Designing a nanobody against an HCP-like protein from Rhizophagus

The target was an HCP-like protein from Rhizophagus, possibly a single domain of it: MDFDINEVKYWYQKSAEIDNKVALYKLGEIFELGNGVNQNEIKAFYFYKLAAEKGCANGKYKLAYYFLHGIIVDVDKKKAFNLYKEAVEEGHENAQKSLALLLEKGEDK

The starting nanobody, numbered sequentially along its chain, was: QVQLQESGGGLVQPGGSLRLSCAASGTLASIDLLGWYRQAPGKERELVASIRNSGLESYAESVEGRFTISRDNVKNTLYLQMNSLKPEDTAMYYCRDFKATSWGQGTQVTVSS

Modelled complex:
């Protein structure tokens, strides 16, 4: 049975990239909740932001919540709406509920 | 809205200390979340410390263990105690209510060897 060493290296690198954005999201949760560390909203925000920048839908969902409610950042409802929309486009169910609530209340501006 | 005025910046040597003050024109206790931001030349403004009325303090990794944020709602003043200062801490420092729409003039901190 032949191994294609280049194909194996490719999938390993892909797994590491996926793990990085999921790991960043999980770090955001850890600091947000203070699970095993001191609670730290600034670190939570930065890890969610990094996860979102790498394309993590959960990261985008959490980042949108921070902008919507002004947690550690200025309220920016337009940025929150766009982040929820991006997460919805990636199949994120809770972002879909959040986006629907913004549209119902006219808070998509 | 409550207006905030920064003071206490200056020139210090590495390893030195400064305490920044942020005087409020109104009732500081009416603001749940307050923060200190900084902006170095050519860099984006960053939040370095925040404090809630509950007493929850949060810090950027770059300053954790060296900076301490505190609020005195009786004196209507927010503070940032900065210890073990490094040249990388050189920046214009701003205090802010996270709901505010504008920035103050800030106070310059310069750490030079």
């Amino acid at each position: 049975m032949d191994f294609d060493i280049n194909e194996v290296k490719y999938w390993y690198q892909k797994s590491a990239e996926i793990d990085n954005k999921v790991a960043l999201y999980k770090l955001g949760e850890i600091f947000e909740l203070g699970n095993g560390v001191n609670q730290n909203e600034i670190k939570a925000f930065y890890f969610y932001k990094l996860a979102a920048e790498k394309g993590c839908a959960n990261g985008k969902y959490k980042l949108a919540y921070y902008f919507l409610h002004g947690i550690i950042v200025d309220v920016d409802k337009k940025k929150a709406f766009n982040l929820y929309k991006e997460a919805v486009e990636e199949g994120h169910e809770n972002a879909q509920k959040s986006l629907a609530l913004l549209l119902e209340k006219g808070e998509d501006k | 809205q409550v207006q905030l005025q920064e003071s206490g910046g200056g020139l210090v040597q590495p390893g030195g200390s400064l305490r920044l003050s942020c005087a409020a024109s109104g009732t500081l206790a009416s603001i749940d979340l307050l923060g200190w931001y900084r902006q170095a030349p050519g860099k984006e403004r960053e939040l370095v410390a925040s404090i809630r009325n509950s007493g929850l303090e949060s810090y950027a990794e770059s300053v954790e263990g060296r900076f301490t944020i505190s609020r005195d709602n009786v004196k209507n003043t927010l503070y940032l105690q900065m210890n073990s200062l490094k040249p990388e801490d050189t920046a214009m420092y701003y205090c802010r209510d996270f709901k505010a729409t504008s920035w103050g003039q800030g106070t310059q901190v310069t750490v030079s060897s």

Every structure and outcome here reflects a computer prediction of the interface, and none was measured in a laboratory.

Trial 1. The replacement Arg52Gly fell in the binder's CDR2, where the arginine formed a salt bridge with target Glu41. After this change, the binder showed a loss in predicted affinity relative to the starting design. The variant could not be placed reliably on the target. Glycine has no side chain to pair with a carboxylate and also loosens the backbone, and either effect could have contributed. The starting design remained the running best.

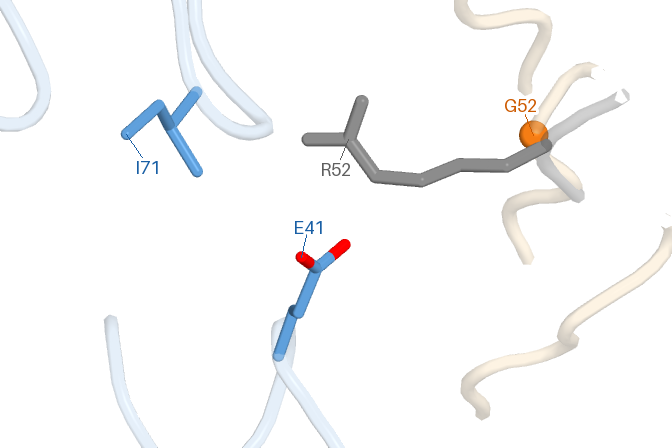
Arg52Gly laid onto the earlier pose near target Glu41 and Ile71, with the old side chain in gray, the new residue in orange and target residues in blue. In every panel, a dashed line is a polar contact in that particular model; the text goes by what most predictions agree on, which may be fewer bonds.

Trial 2. Tyr59Asp changed a CDR2 residue whose backbone formed a hydrogen bond with target Asn40. When it was applied, predicted binding went up. Asp59 kept the backbone bond, added another hydrogen bond to Asn40 and formed a salt bridge with target Lys43. A short acidic side chain apparently suited this spot because it could serve both an amide and a positive charge. This variant became the running best.

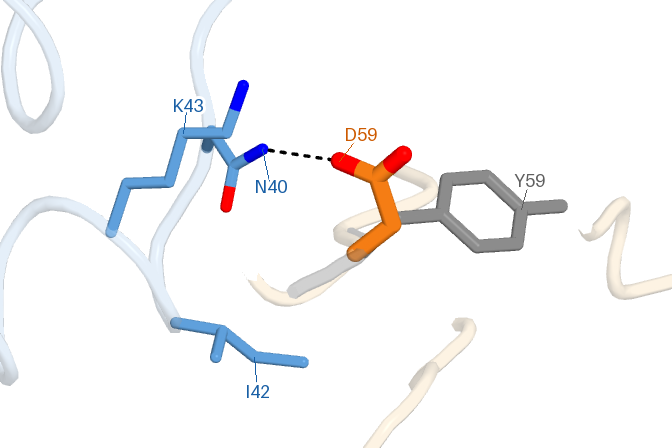
Tyr59Asp beside target Asn40, Ile42 and Lys43.

Trial 3. Arg52Lys+Asp59Tyr altered two CDR2 positions. Arg52 lay against target Glu41 and paired with its charge, while Asp59 bonded to target Asn40 and Lys43. The variant's predicted grip was far looser than before, and no dependable binding position emerged. Restoring tyrosine presumably surrendered the previous gain. However, the starting design had a defined pose with Tyr59, which suggested that lysine was also a poor substitute for arginine's broad guanidinium group. Neither replacement was kept.

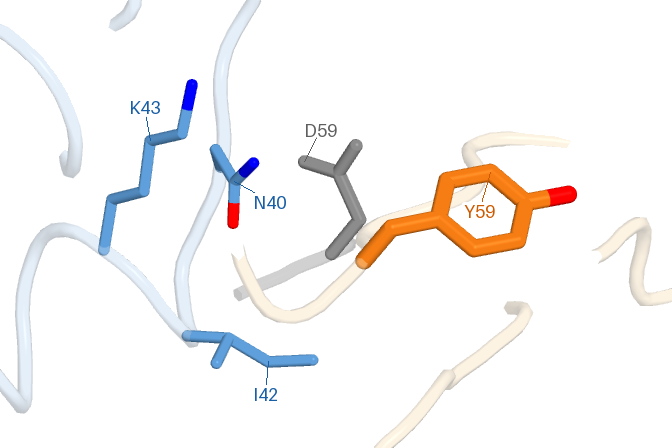
Asp59Tyr with target Asn40, Ile42 and Lys43.

Trial 4. Arg96Glu reversed the charge of a CDR3 residue that formed a salt bridge with Asp74, in a target loop. The variant was predicted to engage the target far less strongly than the running best did, and its placement was uncertain. The likely cause was that an attractive pair had become two negative charges facing each other. Arg96 stayed.

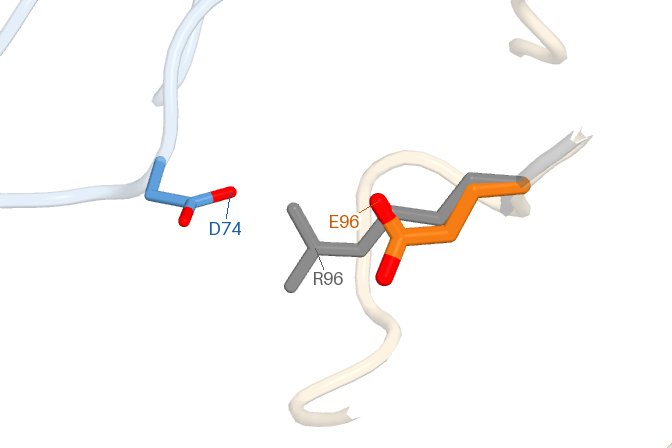
Arg96Glu laid onto the earlier pose, opposite target Asp74.

Trial 5. Ser50Tyr enlarged a CDR2 residue that only grazed target Ile42 and Ile72. In the prediction, it amounted to a large downgrade to binding, with no trustworthy arrangement of the two proteins. A light contact need not mean there is space to fill. The aromatic ring probably crowded the two isoleucines, against which the binder's framework Leu47 already rested. Ser50 was retained.

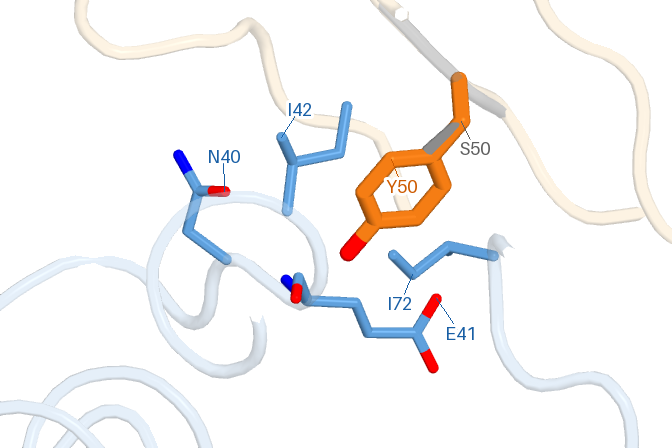
Ser50Tyr laid onto the earlier pose among target Asn40, Glu41, Ile42 and Ile72.

Trial 6. Leu56Phe+Ser58Gly changed two CDR2 residues. Leu56 rested on target Gln39 and Glu41, while Ser58 sat against target Asn40 and Ile42 and formed a hydrogen bond to the backbone of Glu41. The pair was expected to leave the binder holding the target far less tightly, and the complex had no convincing pose. Losing the serine hydroxyl and adding a bulky ring were both plausible causes, but this trial could not separate them. Both replacements were dropped.

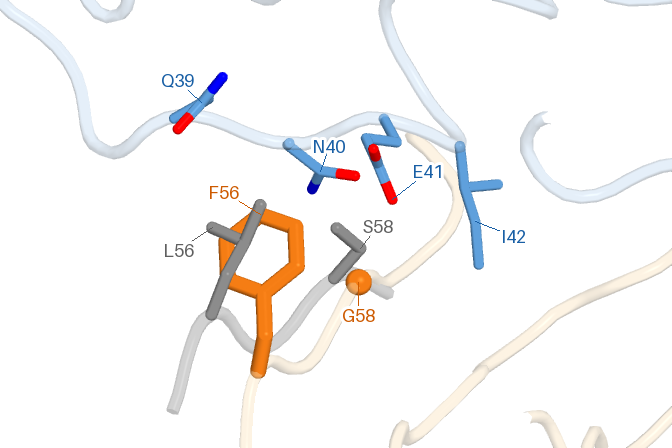
Leu56Phe+Ser58Gly beside target Gln39, Asn40, Glu41 and Ile42.

Trial 7. Ser50Asp+Leu56Phe again lay in CDR2, replacing the serine that brushed target Ile42 and Ile72 and the leucine that lay on target Gln39 and Glu41. After these replacements, computed affinity fell far below that of the running best, and the binder's position was unresolved. A carboxylate beside two hydrophobic side chains may have been costly, since it would shed water without gaining a partner. Phenylalanine might equally have been responsible, as it was never tried alone. The running best was unchanged.

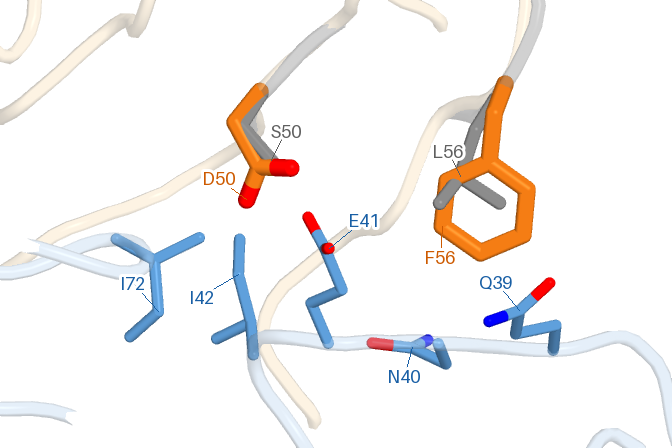
Ser50Asp+Leu56Phe laid onto the earlier pose near target Gln39, Glu41, Ile42 and Ile72.

Trial 8. Leu56His changed only the CDR2 leucine that contacted target Gln39 and Glu41. With it applied, modelled binding went down. His56 still lay against Gln39 but no longer against Glu41. A flat ring probably fitted these two side chains less well than a branched aliphatic group, a reading also compatible with both phenylalanine variants. Leu56 was kept.

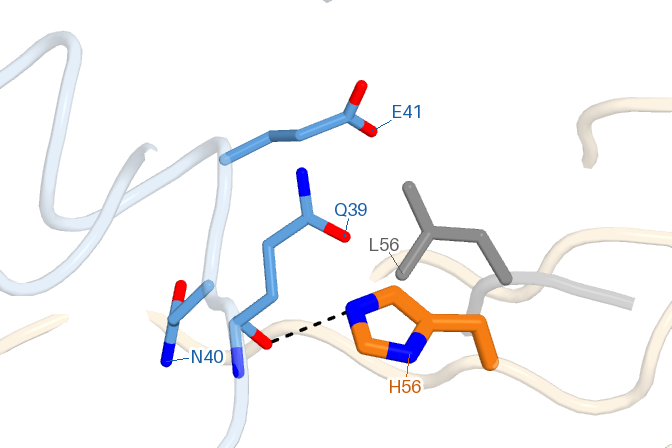
Leu56His with target Gln39, Asn40 and Glu41.

Trial 9. Glu57Leu replaced a CDR2 residue at the edge of the interface that made only slight contact with target Gln39. This variant's predicted grip was tighter than before. Leu57 brushed both Gln39 and Asn40, but such faint contacts did not explain the gain. Removing a negative charge in the general vicinity of target Glu41 may have helped, or leucine may have steadied the local backbone. The design carrying Leu57 and Asp59 became the running best.

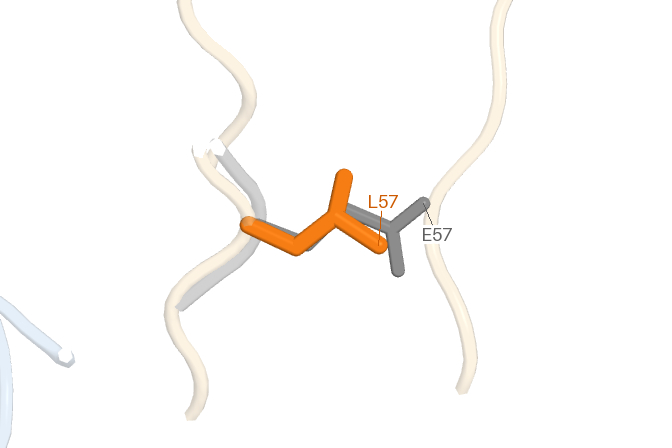
Glu57Leu with the old binder laid onto the new pose, and no target residue close enough to be drawn.

Trial 10. Ser58Lys put a long, positive side chain in place of the CDR2 serine that nestled against target Asn40 and Ile42 and bonded to the backbone of Glu41. The variant was modelled as engaging the target far less strongly than the running best did, and it could not be positioned with confidence. Although Glu41 is acidic, the serine's partner had been its main chain. Lysine was probably too long to reproduce that close contact, so Ser58 stayed.

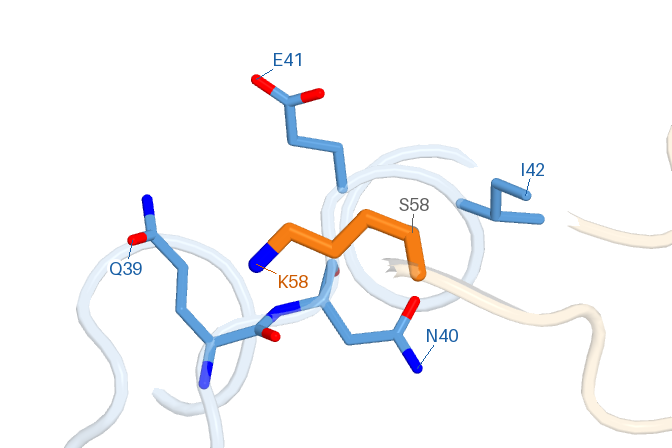
Ser58Lys laid onto the earlier pose beside target Gln39, Asn40, Glu41 and Ile42.

Trial 11. Leu57Glu+Ser58Asp placed two acidic residues in CDR2. Leu57 had lightly touched target Gln39 and Asn40, and Ser58 had contacted Asn40, Ile42 and the Glu41 backbone. Together the replacements were a large predicted downgrade to binding, and no reliable pose remained. The first undid an earlier gain, but designs with Glu57 had held a pose before, which cast suspicion on Asp58. Its charge may have been unwelcome between Glu41 and hydrophobic Ile42. Neither was carried forward.

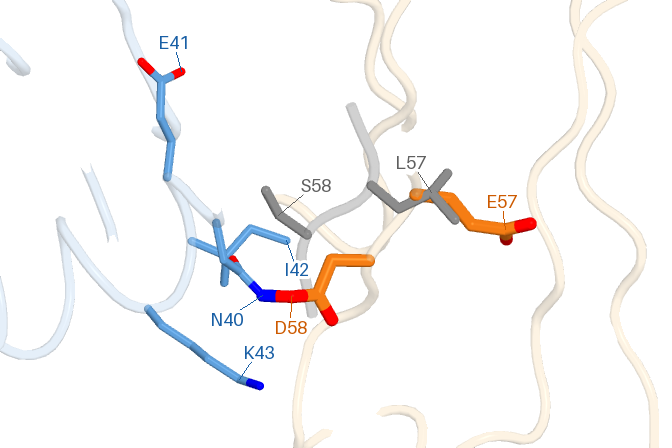
Leu57Glu+Ser58Asp near target Asn40, Glu41, Ile42 and Lys43.

Trial 12. Arg96Asn put a short, neutral amide in place of the CDR3 arginine paired with target Asp74. By the prediction, it left the binder attached less tightly. Asn96 made no consistent contact with the target, and elsewhere the binder's framework Glu61 lost its contact with target Phe47. Taken with Arg96Glu, this suggested that the position needed a positive charge with enough reach, and that reversing the charge cost more than removing it. Arg96 was retained.

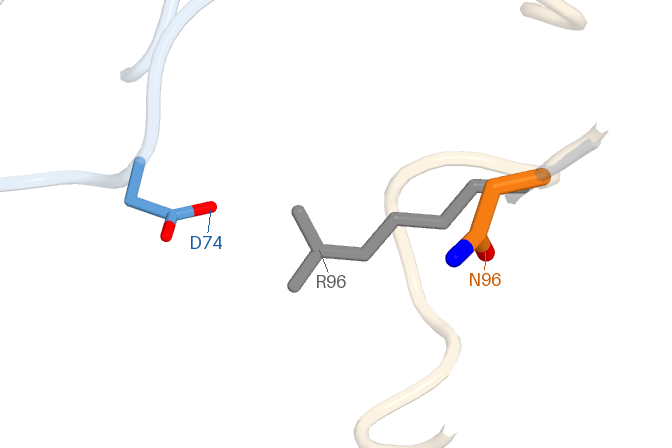
Arg96Asn with target Asp74.

Trial 13. Asp59Trp introduced a large aromatic group at the CDR2 position that formed hydrogen bonds with target Asn40 and a salt bridge with target Lys43. After this replacement, the binder showed a large loss in predicted affinity. Trp59 kept only the backbone bond to Asn40. On the binder, Arg52 no longer packed against target Glu41, and Glu61 lost contact with target Tyr46 and Phe47. Framework Glu64 gained a salt bridge with Lys43, which evidently did not compensate. The indole probably shifted the interface as well as removing the acid's bonds. Asp59 stayed.

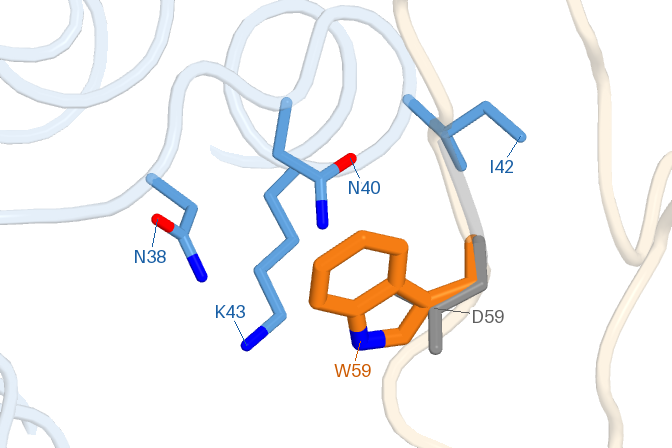
Asp59Trp among target Asn38, Asn40, Ile42 and Lys43.

Trial 14. Asp59Val exchanged the same partner of target Asn40 and Lys43 for a small hydrophobic residue. When it was applied, computed binding went down sharply, and the binder had no well-defined position. Valine is close to aspartate in size, so bulk alone could not account for the pattern at this site. Tyrosine, tryptophan and valine all lack the carboxylate, which was probably what mattered. The running best again kept Asp59.

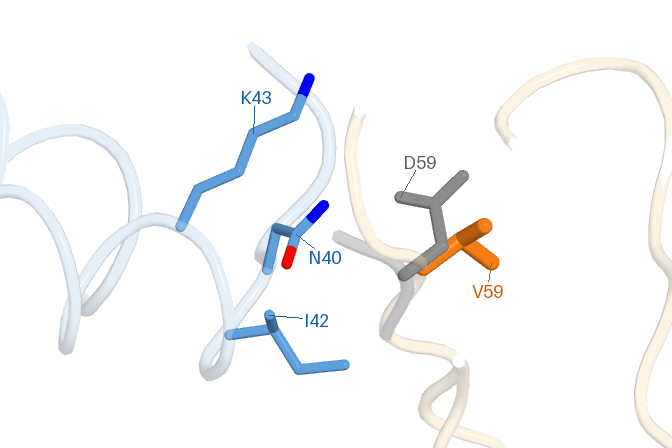
Asp59Val beside target Asn40, Ile42 and Lys43.

Trial 15. Asp32Glu+Phe98Leu combined changes in CDR1 and CDR3. Asp32 had no lasting contact with the target, whereas Phe98 rested on target Ile72. The variant's predicted grip was tighter than before. Glu32 likewise made no stable contact, and Leu98 rested on the same isoleucine. Leucine may have fitted it more snugly, but the contacts did not reveal a cause, and neither replacement could be credited alone. Both entered the running best.

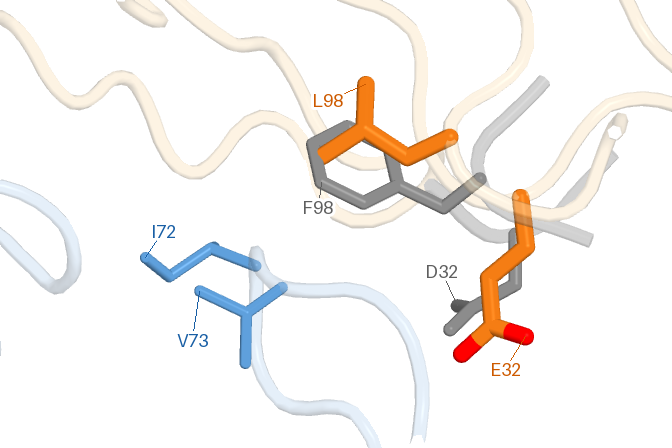
Asp32Glu+Phe98Leu with target Ile72 and Val73.

Trial 16. Ser58Thr added one methyl group to the CDR2 serine that lay against target Asn40 and Ile42 and bonded to the Glu41 backbone. The variant was predicted to engage the target far less strongly than the running best did, and no credible pose was found. Threonine retains a hydroxyl, so its branching probably crowded the site or turned that hydroxyl away. Every variant at this position was consistent with a need for serine's particular size and bonding geometry. Ser58 was kept.

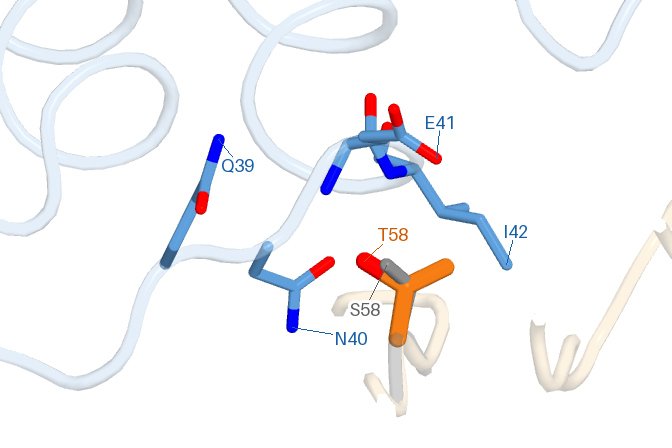
Ser58Thr laid onto the earlier pose near target Gln39, Asn40, Glu41 and Ile42.

The best design overall came from trial 15 and carried Asp32Glu+Glu57Leu+Tyr59Asp+Phe98Leu. It was predicted to bind far better than the starting design, although its interface was modelled with only moderate confidence.

Its sequence was: QVQLQESGGGLVQPGGSLRLSCAASGTLASIELLGWYRQAPGKERELVASIRNSGLLSDAESVEGRFTISRDNVKNTLYLQMNSLKPEDTAMYYCRDLKATSWGQGTQVTVSS

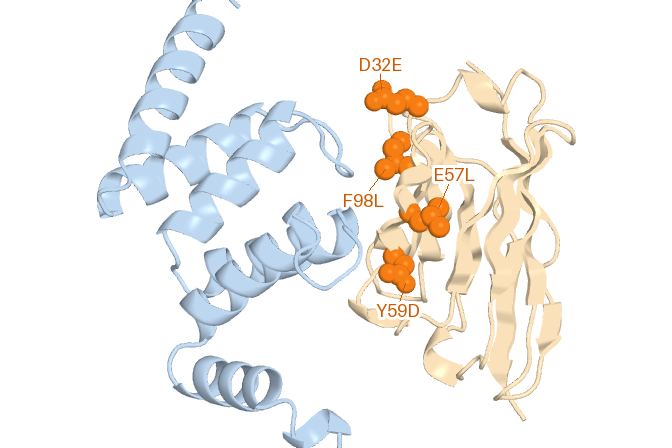
The whole final complex, with the target in pale blue, the binder in pale orange and the side chains that differ from the start as orange spheres.

The predictions favored a binder whose CDR2 closely matched the target's stretch from Gln39 to Lys43, where a loop entered a helix. On the binder, this meant arginine at 52 for Glu41, an aliphatic leucine at 56 against Gln39 and Glu41, serine at 58 for the Glu41 backbone, and aspartate at 59 for Asn40 and Lys43. Leucine was preferred to glutamate at 57, for unclear reasons. Framework Glu61 also paired with target Lys43 and lay against Tyr46, though it was never varied.

At the target's other loop, the predictions favored binder Arg96 opposite Asp74. Target Ile72 was covered by binder Leu33, Leu47 and Leu98, with Leu47 also reaching Ile42. Of these leucines, only Leu98 was tested, and only together with Glu32.

The predictions argued against removing or reversing the paired charges at binder positions 52, 59 and 96, adding bulk at 50, or putting a ring at 56. They were especially unforgiving at 58, where even threonine was computed to weaken binding greatly.